# Reviewing a nanobody against an MmcQ/YjbR family protein

The most distinctive feature of this site is an exposed tryptophan on a helix, with a second tryptophan on a strand close by. Around them lie a phenylalanine, a few smaller greasy residues and many positive charges. The target is an MmcQ/YjbR family DNA-binding protein from Rhizobiaceae, and the binder is a nanobody that reaches it mostly through its long third loop, CDR3.

All the structures here are computed, not measured. The shifts in binding are likewise a structure prediction model's rating of each modelled interface, so whether any design really binds is unknown.

Target sequence: MRTEDLEKRALGLPGAVESAHFGKRDFRVGNRIFMSLPEAGRAVVKFTPDQQKLFLETEPGVCAAVPGGWGLKGWTSVYFADADEDIIGHVMDTAWRNVAPKTLIKTTAGD

Starting nanobody: QVQLVESGGGLVQAGGSLRLSCAVSGRTFSKYPMGWFRQAPGKEREFVAGIDWSGRSTYVADSAKGRFTISRDNAKNSVYLQMDSLKPEDTALYYCAAAEGEFFMGILNPDEYDYWGQGTQVTVSS

The predicted pose of the binder on its target:
């Protein structure tokens, strides 16, 4: 999966916008970051610790915990270059739902 | 064990300036990235500015860009928010916050901050 495809998929999520912090690209909804691009080929997303555990077990070649205390909080690296697009889509949807406004989630889920 | 105490709030006329301070006590302050948040009545808490553990990397929300400056003094265990060109819409309770960790993840996200102060009121009159 190319970086351009990742970007298009992220910006296709309801209310998603691209920005940057500390010179690193990020993707936001409701003034909250759901994904960042700190370097080529690696995205970082916030999962709950339970979600992270599940993805590490089911997608060990795609997902890895961020080192240190941030990884313990659920921050997860996603290596998207050789990953299935459907898996990356699921990863993004999960991260987006973790930070999106509740009203937006309800509207998107079909009112 | 980490405690944060904000000070420097008050009443100021539009166009004026204030300097907020956040004193941090307890464990290793110099390892914590820090942020300032604000909350106006009836609104959600919003990010204002953040600073990494070293003080070299800072980020300021678009609403405050060019007007507010965040800094830190690790020798004094303190973080500062210099607020210039204040507007009535800057009126809010201002909170200092700290995150455990070496580098910011989710700098804008309040849930990523582990320790919070009680807040200091800033009121900007027209």
């Amino acid at each position: 999966m190319r970086t351009e495809d990742l970007e298009k998929r992220a910006l296709g999520l309801p209310g998603a916008v691209e920005s940057a912090h500390f010179g690193k690209r990020d993707f936001r909804v409701g003034n909250r970051i759901f994904m960042s691009l700190p370097e080529a080929g690696r995205a970082v997303v916030k999962f709950t610790p339970d979600q992270q555990k599940l993805f590490l077990e089911t997608e060990p070649g795609v997902c890895a915990a961020v080192p240190g205390g941030w990884g313990l909080k659920g921050w997860t690296s996603v290596y998207f270059a050789d990953a299935d697009e459907d898996i990356i889509g699921h990863v993004m949807d999960t991260a987006w739902r973790n930070v999106a406004p509740k009203t937006l989630i309800k509207t998107t889920a079909g009112d | 064990q980490v405690q944060l105490v904000e000070s420097g709030g008050g009443l100021v006329q539009a166009g004026g300036s204030l300097r907020l301070s956040c004193a941090v006590s307890g464990r290793t302050f110099s390892k914590y990235p820090m942020g300032w948040f604000r909350q106006a009545p009836g609104k959600e808490r919003e990010f204002v500015a953040g600073i990494d553990w070293s003080g070299r990397s800072t980020y300021v929300a678009d609403s405050a860009k060019g007007r507010f400056t965040i800094s830190r003094d690790n020798a004094k265990n303190s973080v500062y928010l210099q607020m210039d060109s204040l507007k009535p819409e800057d009126t809010a309770l201002y909170y200092c916050a700290a995150a455990e960790g070496e580098f910011f993840m989710g700098i804008l996200n309040p849930d990523e901050y582990d320790y919070w102060g009680q807040g200091t009121q800033v009121t900007v009159s027209s």

Residues are numbered sequentially along each chain, not by an antibody scheme. The helix tryptophan is target W70 and the strand one is W75. In the starting model, binder M105 packed against both, along with target V44 and V66. Binder E112 and D114 formed salt bridges with target K46 and K73. CDR2 residues S57 and Y59 covered target F22, while L108, N109 and P110 lay along target R28, R32 and I33. Each variant below was built on the parent, meaning the best design so far.

## P110R, E112L and D114M

This variant changed three CDR3 residues, and the prediction placed it far behind the parent. P110 had packed on target R32, E112 had paired with K46 and touched both tryptophans, and D114 had paired with K73. The model settled on no reliable placement for the new side chains. A likely reason is charge: two acids were lost and an arginine was added beside a basic surface. The parent stayed as it was.

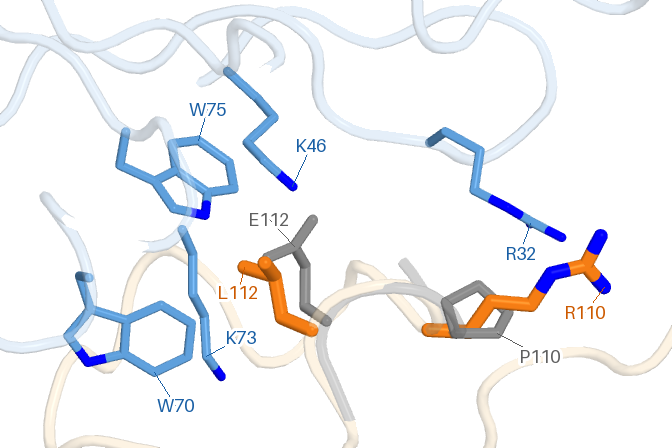
P110R and E112L laid onto the parent's pose, with the old side chains gray, the new ones orange and target residues including R32, K46, W70 and W75 blue. Only one of the repeated predictions is pictured each time, with dashes for its possible hydrogen bonds; the text counts only contacts that most of the models share.

## P33T, F103W and M105Y

One CDR1 mutation and two in CDR3 made up this variant, which was predicted to bind more tightly than the parent. The contacts explain little of that. Position 33 had no steady target contact before or after, W103 kept the backbone hydrogen bond to target W70, and Y105 packed on the same V44, V66, W70 and W75 that M105 had. An aromatic ring may suit that pocket better than a flexible methionine, but the three mutations were not separated. All three were carried forward.

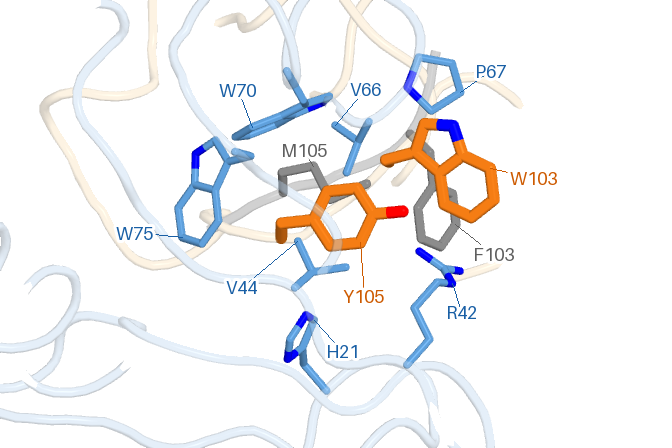
M105Y and F103W, shown with target residues including V44, V66, W70 and W75.

## Y59F, Y105W and E112D

With these three mutations, the modelled interaction got weaker. In the parent, CDR2 residue Y59 hydrogen-bonded to target R28 and to the backbone of A20. F59 lacked the hydroxyl and made neither bond. W105 kept its old neighbors and added target S36 and P38, while D112 retained every contact of E112. The lost polar contacts at position 59 may have mattered, although the larger ring at 105 could also have cost something. None of the three was kept.

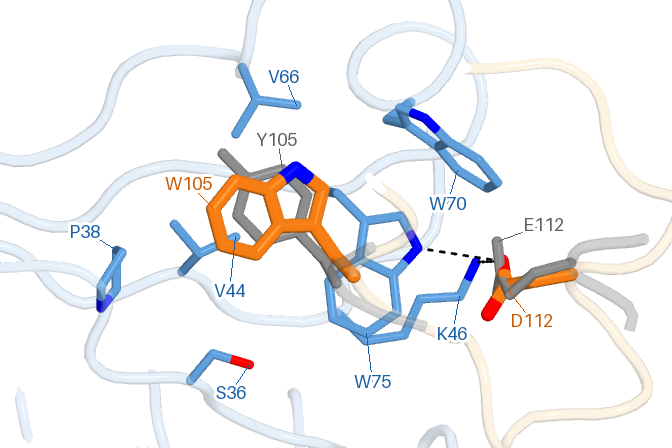
Y105W and E112D, shown with target residues including P38, K46, W70 and W75.

## S57I, Y105W and E112W

This variant ranked far worse than the parent. S57, in CDR2, had packed on target F22, Y105 had filled the pocket by the tryptophans, and E112 had held K46. The mutated residues had no dependable position in the model. Replacing an acid with a bulky neutral ring removed the charge partner for K46, a plausible part of the problem, but the trio cannot be untangled. The parent was unchanged.

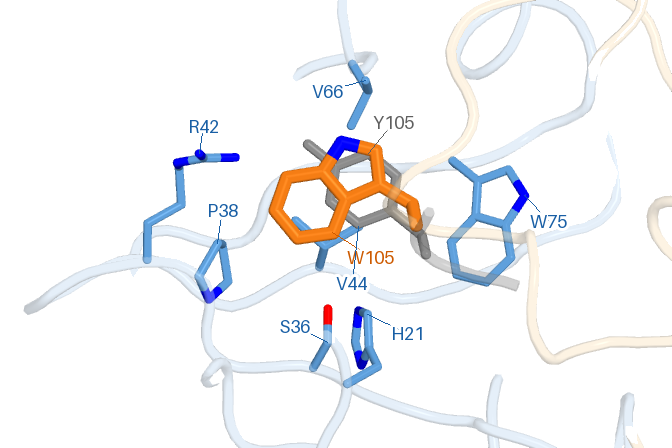
Y105W, shown with target residues including S36, P38, V44 and W75.

## F104L, L108N and N109D

Three mutations in the middle of CDR3 came out behind the parent in the prediction. F104 had offered target H21 a backbone hydrogen bond, L108 had packed on R28 and I33, and the N109 side chain had bonded to the backbone of I33. Their replacements were not placed with confidence. Polar N108 was probably a poorer match for greasy I33 than leucine, though no single mutation can be blamed. The parent stood.

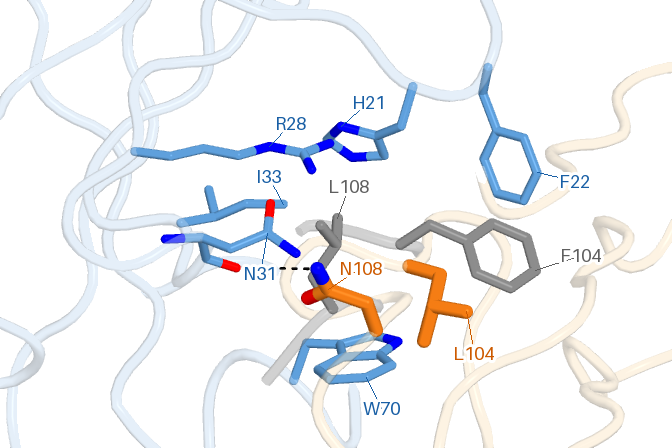
L108N and F104L, shown with target residues including H21, R28, I33 and W70.

## G50R, Y59H and D114M

Here two CDR2 mutations were joined to one in CDR3, and the combination was computed to be strongly unfavorable. G50 had made no steady contact, Y59 had hydrogen-bonded to target R28 and packed on H21 and F22, and D114 had paired with K73. No trustworthy arrangement emerged for the new residues. Adding a positive charge while removing a negative one probably suited this basic surface badly. Nothing was carried forward.

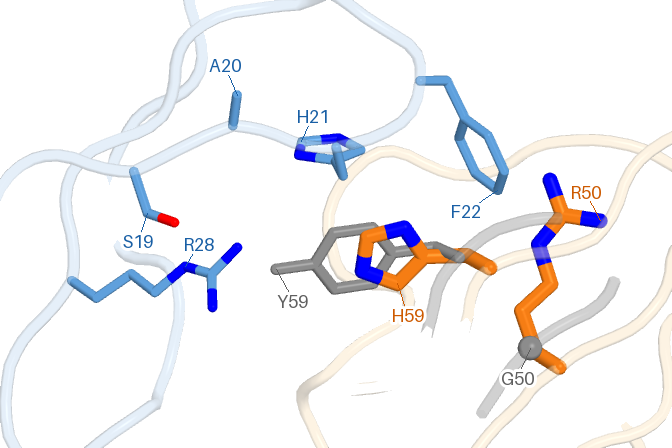
Y59H and G50R, shown with target residues including A20, H21, F22 and R28.

## E102V and Y105T

This CDR3 pair was predicted to bind much more weakly than the parent. E102 had only grazed target W70, whereas Y105 had packed on V44, V66, W70 and W75. The model was unsure where either new side chain belonged. Threonine is much smaller than tyrosine and has no ring, so it probably filled the pocket poorly, but E102V may have contributed. The parent remained in place.

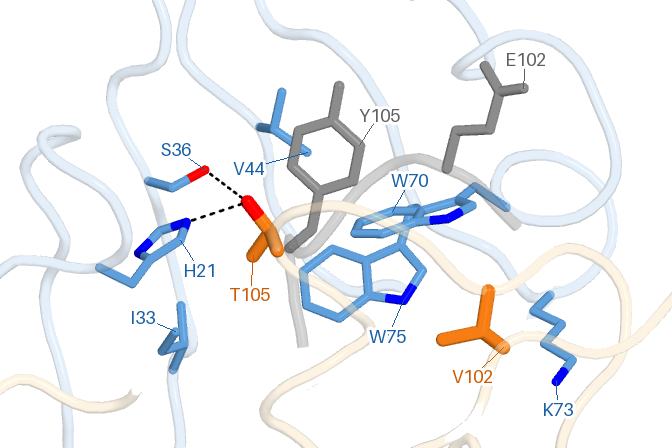
Y105T and E102V, shown with target residues including V44, W70, K73 and W75.

## Y105L

Tested alone, this mutation made the modelled interaction weaker. Leucine is greasy, like much of the pocket formed by target V44, V66, W70 and W75, yet the model could not position it reliably. Greasiness alone therefore did not seem to be enough; the aromatic ring of tyrosine probably mattered too. Y105 was retained.

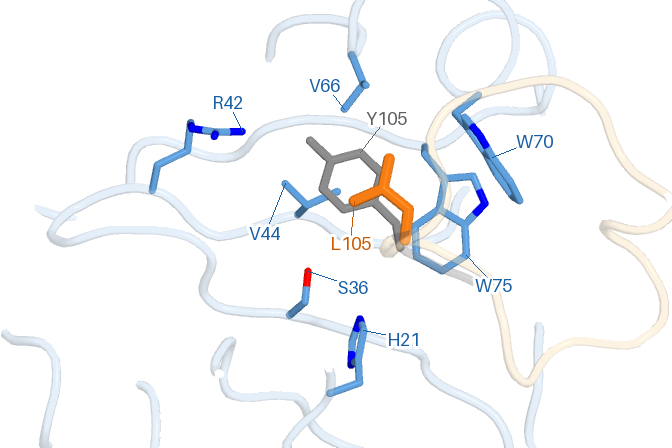
Y105L, shown with target residues including V44, V66, W70 and W75.

## S57I, E102V and Y105D

This variant fell far behind the parent in the prediction. S57 had packed on target F22, E102 had made slight contact with W70, and Y105 had sat among the valines and tryptophans. All three lost a well-defined place. A small charged aspartate is an unlikely replacement for an aromatic ring in a mostly greasy pocket, though the other two mutations could also have done harm. The parent was kept.

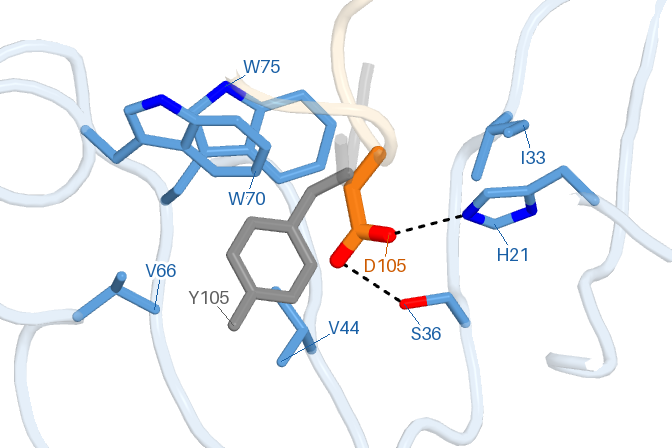
Y105D, shown with target residues including V44, V66, W70 and W75.

## E112Y

This single mutation was computed to be highly unfavorable. E112 had formed a salt bridge with target K46, packed on W70 and W75, hydrogen-bonded to W75 and made a backbone hydrogen bond to K73. With tyrosine there, no clear pose resulted. An extra ring might seem welcome beside two tryptophans, but it was larger and could not supply the lost negative charge. E112 stayed.

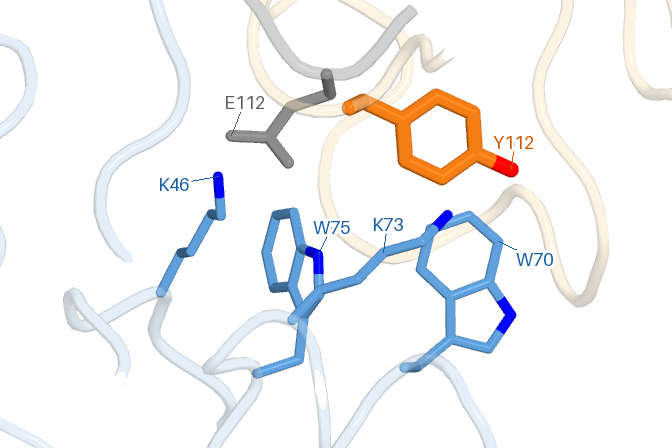
E112Y, shown with target residues K46, W70, K73 and W75.

## F104G

Replacing the CDR3 phenylalanine with glycine, and changing nothing else, produced a far better ranking than the parent. The parent's contact at this position was a backbone hydrogen bond to target H21, and G104 preserved it. Elsewhere, T33 and A99 now packed on W70, and D52 packed on F22. The bulky side chain was probably dispensable, and its removal may have let neighboring parts settle closer. F104G joined the parent.

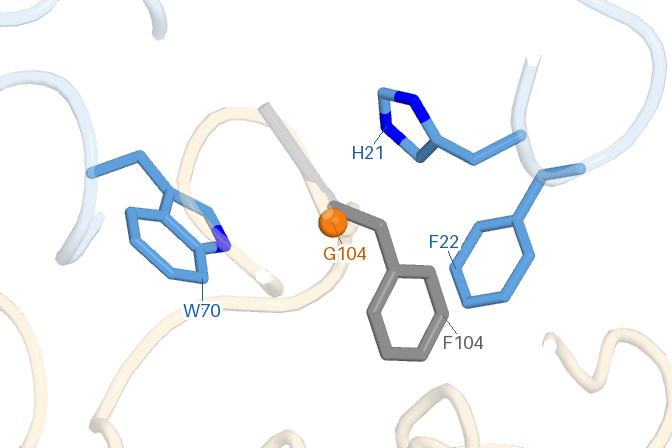
F104G, shown with target residues H21, F22 and W70.

## I51L, Y105A and D114R

This variant ranked far below the parent. I51, in CDR2, had made only marginal contact with target F22, while Y105 had filled its pocket and D114 had paired with K73. The model gave no firm position to any replacement. R114 put like charge near K73, and A105 left little to fill the pocket; either could have contributed. The mutations were dropped.

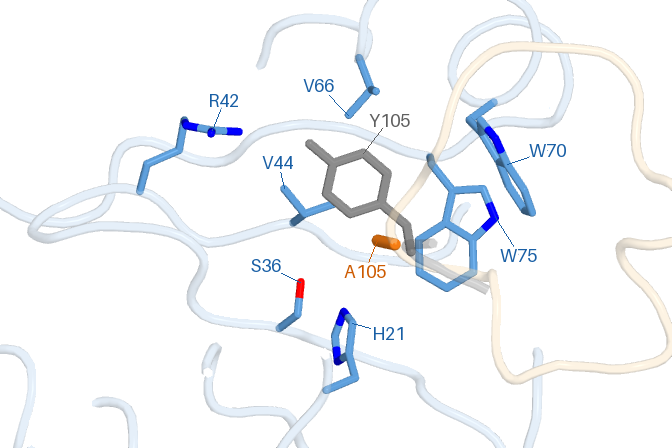
Y105A, shown with target residues including V44, V66, W70 and W75.

## Y59S

Made alone, this CDR2 mutation was predicted to weaken binding. S59 still packed on target H21 and F22, but the hydrogen bond to R28 was gone. The backbone hydrogen bond from G101 to W70 also disappeared. The shorter side chain probably could not replace tyrosine's reach to R28. Y59 therefore remained in the parent.

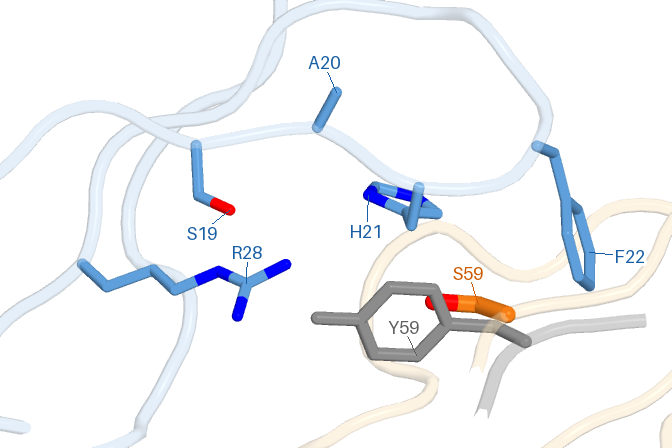
Y59S, shown with target residues including H21, F22 and R28.

## S57E and E112Q

This pair, one mutation in CDR2 and one in CDR3, came out ahead of the parent. E57 packed on target F22 as S57 had. Q112 gave up the salt bridge with K46 and the packing on W70, but still packed on K46 and W75 and hydrogen-bonded to W75. E100 gained a backbone hydrogen bond to K73. Glutamine is close to glutamate in size and remains polar, which may be why the exchange was tolerated. Both mutations were carried forward, with the credit unresolved.

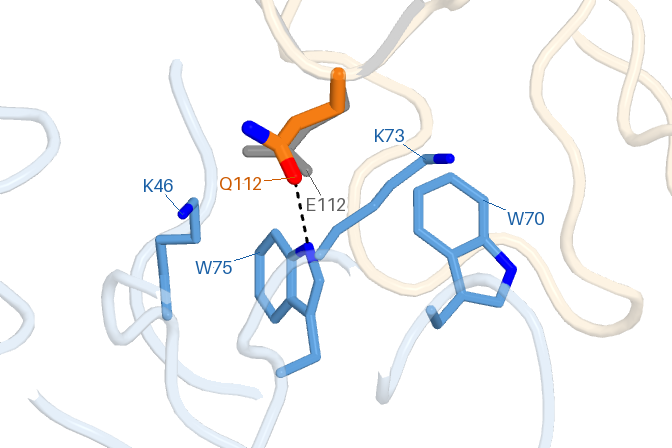
E112Q, shown with target residues K46, W70, K73 and W75.

## A99D, G101L and W103L

These CDR3 mutations were predicted to make binding far weaker, despite some attractive new contacts. D99 formed a salt bridge with target K73, and L101 packed on G69, W70 and K73. W103, however, had covered H21, F22 and K24, while L103 packed on W70 instead. T33 lost W70, and Q112 lost its packing on K46. The lost coverage may have outweighed the gains, but the contacts do not settle it. The parent was left alone.

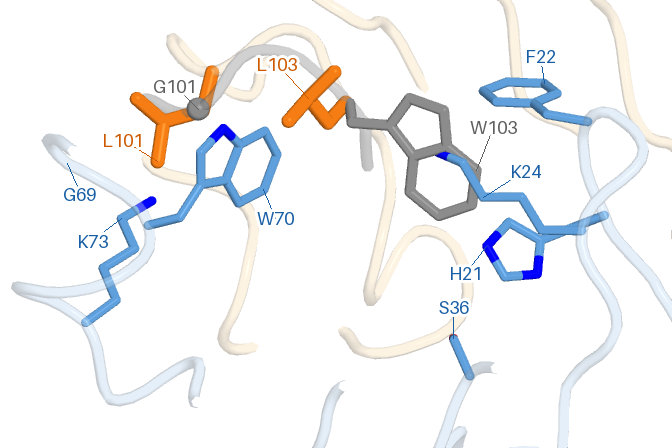
W103L and G101L, shown with target residues including F22, K24, W70 and K73.

## I51Y, Y59S and L108A

Two CDR2 mutations and one in CDR3 gave a variant that ranked better than the parent. Y51 still only brushed target F22, S59 lost its contacts with R28, and A108 kept I33 but not R28. In return, framework residue E44 formed a salt bridge with R32, R45 made a backbone hydrogen bond to R32, and E102 made one to W70. These new contacts may have compensated for the smaller side chains. All three mutations entered the parent, although Y59S alone had been unfavorable in an earlier background.

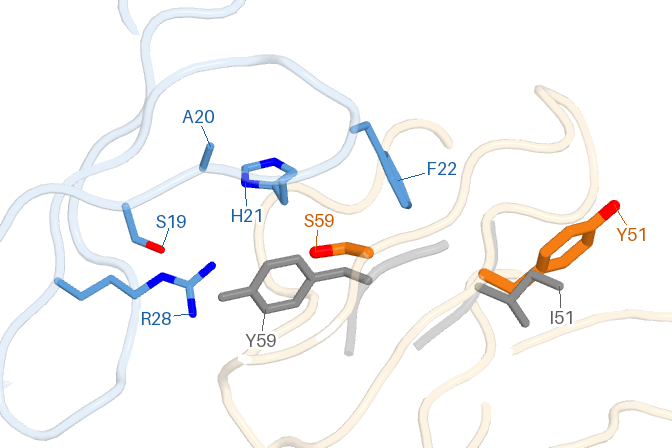
Y59S and I51Y, shown with target residues including H21, F22 and R28.

## T33N

This lone CDR1 mutation came out behind the parent. T33 had packed on target W70, but N33 only skimmed W70 and F22. New backbone hydrogen bonds, from W103 to W70 and from Q112 to K73, did not rescue the ranking. Asparagine is more polar than threonine, which may suit the face of a tryptophan less well. T33 was kept.

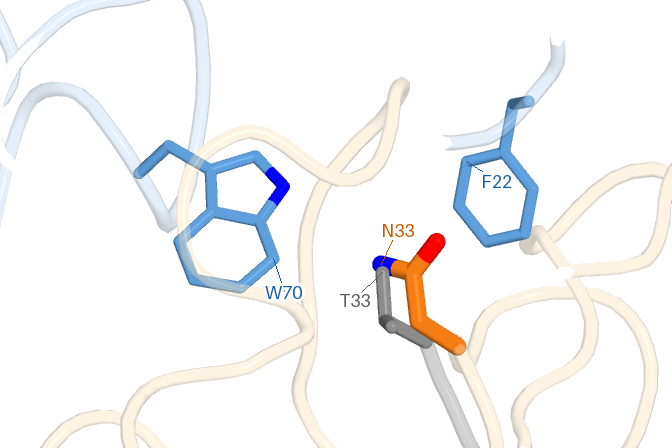
T33N, shown with target residues F22 and W70.

## E57Y, Y105V and N109V

This variant was computed to be far less favorable than the parent. E57 had packed on target F22, Y105 had occupied the tryptophan pocket, and N109 had packed on R32, I33 and W75 while its side chain bonded to the backbone of I33. The replacements had no settled pose. Valine cannot make that side-chain hydrogen bond and offers no ring at 105, both plausible costs. The parent did not change.

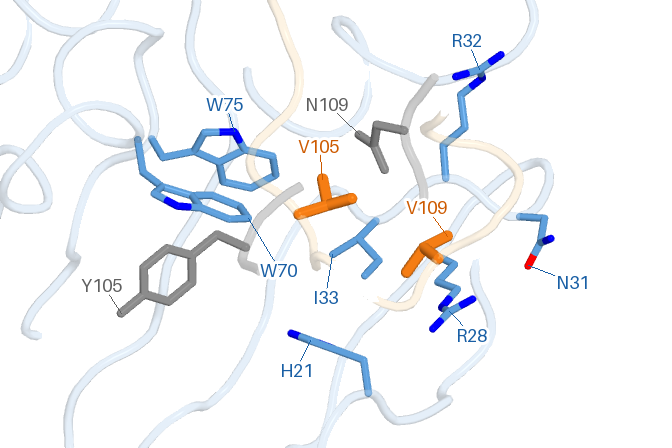
Y105V and N109V, shown with target residues including R32, I33, W70 and W75.

## N109D

On its own, this CDR3 mutation weakened the modelled interaction. D109 gained a salt bridge with target R32, but lost its packing on I33 and W75 and its hydrogen bond to the I33 backbone. R45 and A108 also lost contacts with R32 and I33. The new charge pair apparently did not repay those losses. N109 remained.

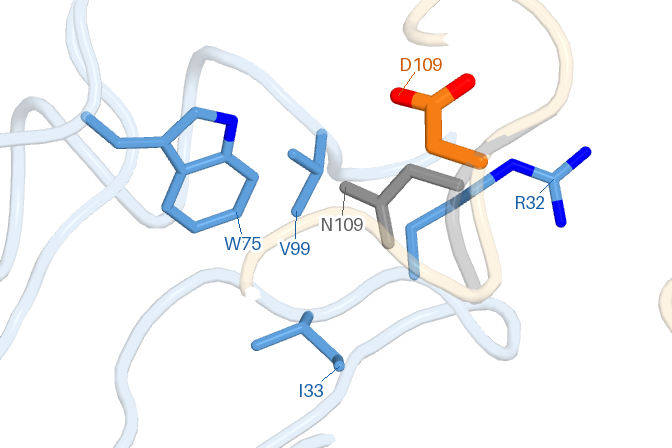
N109D, shown with target residues R32, I33, W75 and V99.

## The best design

The best design was the parent that emerged from I51Y, Y59S and L108A. It also carried P33T, S57E, F103W, F104G, M105Y and E112Q, and was predicted to bind far more tightly than the starting nanobody, with a confidently modelled interface.

Final nanobody: QVQLVESGGGLVQAGGSLRLSCAVSGRTFSKYTMGWFRQAPGKEREFVAGYDWSGRETSVADSAKGRFTISRDNAKNSVYLQMDSLKPEDTALYYCAAAEGEWGYGIANPDQYDYWGQGTQVTVSS

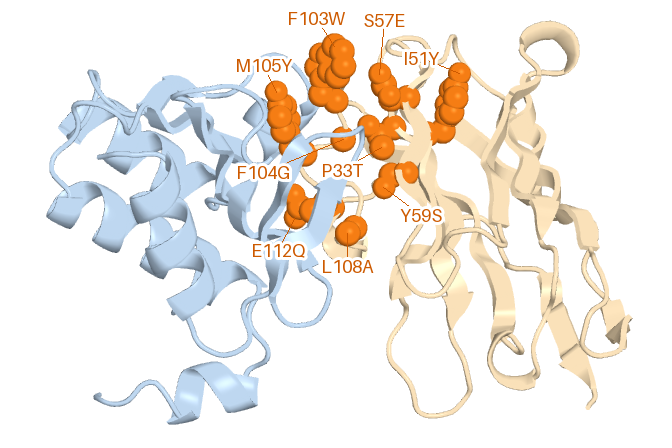
The whole final complex, with the target pale blue, the binder pale orange and the side chains that differ from the start shown as orange spheres.

## What this target wants from a binder

The predictions favor a tyrosine at binder position 105, against target V44, V66, W70 and W75. Leucine was worse on its own, and variants with tryptophan, threonine, aspartate, alanine or valine there also lost, though always alongside other mutations.

Position 112 favors a polar side chain that can reach K46 and W75. Glutamate worked, and glutamine was accepted in a winning pair; tyrosine alone was strongly unfavorable. D114 is worth keeping for K73, since every variant that replaced it fell far behind, but never as a lone change.

At 109, asparagine is favored for its side-chain bond to the I33 backbone, and aspartate's charge did not compensate. Position 104 favors glycine, which keeps the backbone bond to H21 without a bulky side chain. At 33, threonine is preferred to asparagine beside W70.

CDR2 needs more caution. Glutamate at 57 and serine at 59 both sit in the best design, but each arrived with other mutations, and serine at 59 lost when tested alone. The effect of position 59 may depend on its surroundings.

The general advice is to keep an aromatic ring between the tryptophans and valines, polar or acidic groups near the lysines, and small residues where only the backbone makes contact. Added positive charge is best avoided: each variant that introduced an arginine ranked far worse, though none tested it alone. A new salt bridge is no guarantee either, if it costs well-packed contacts.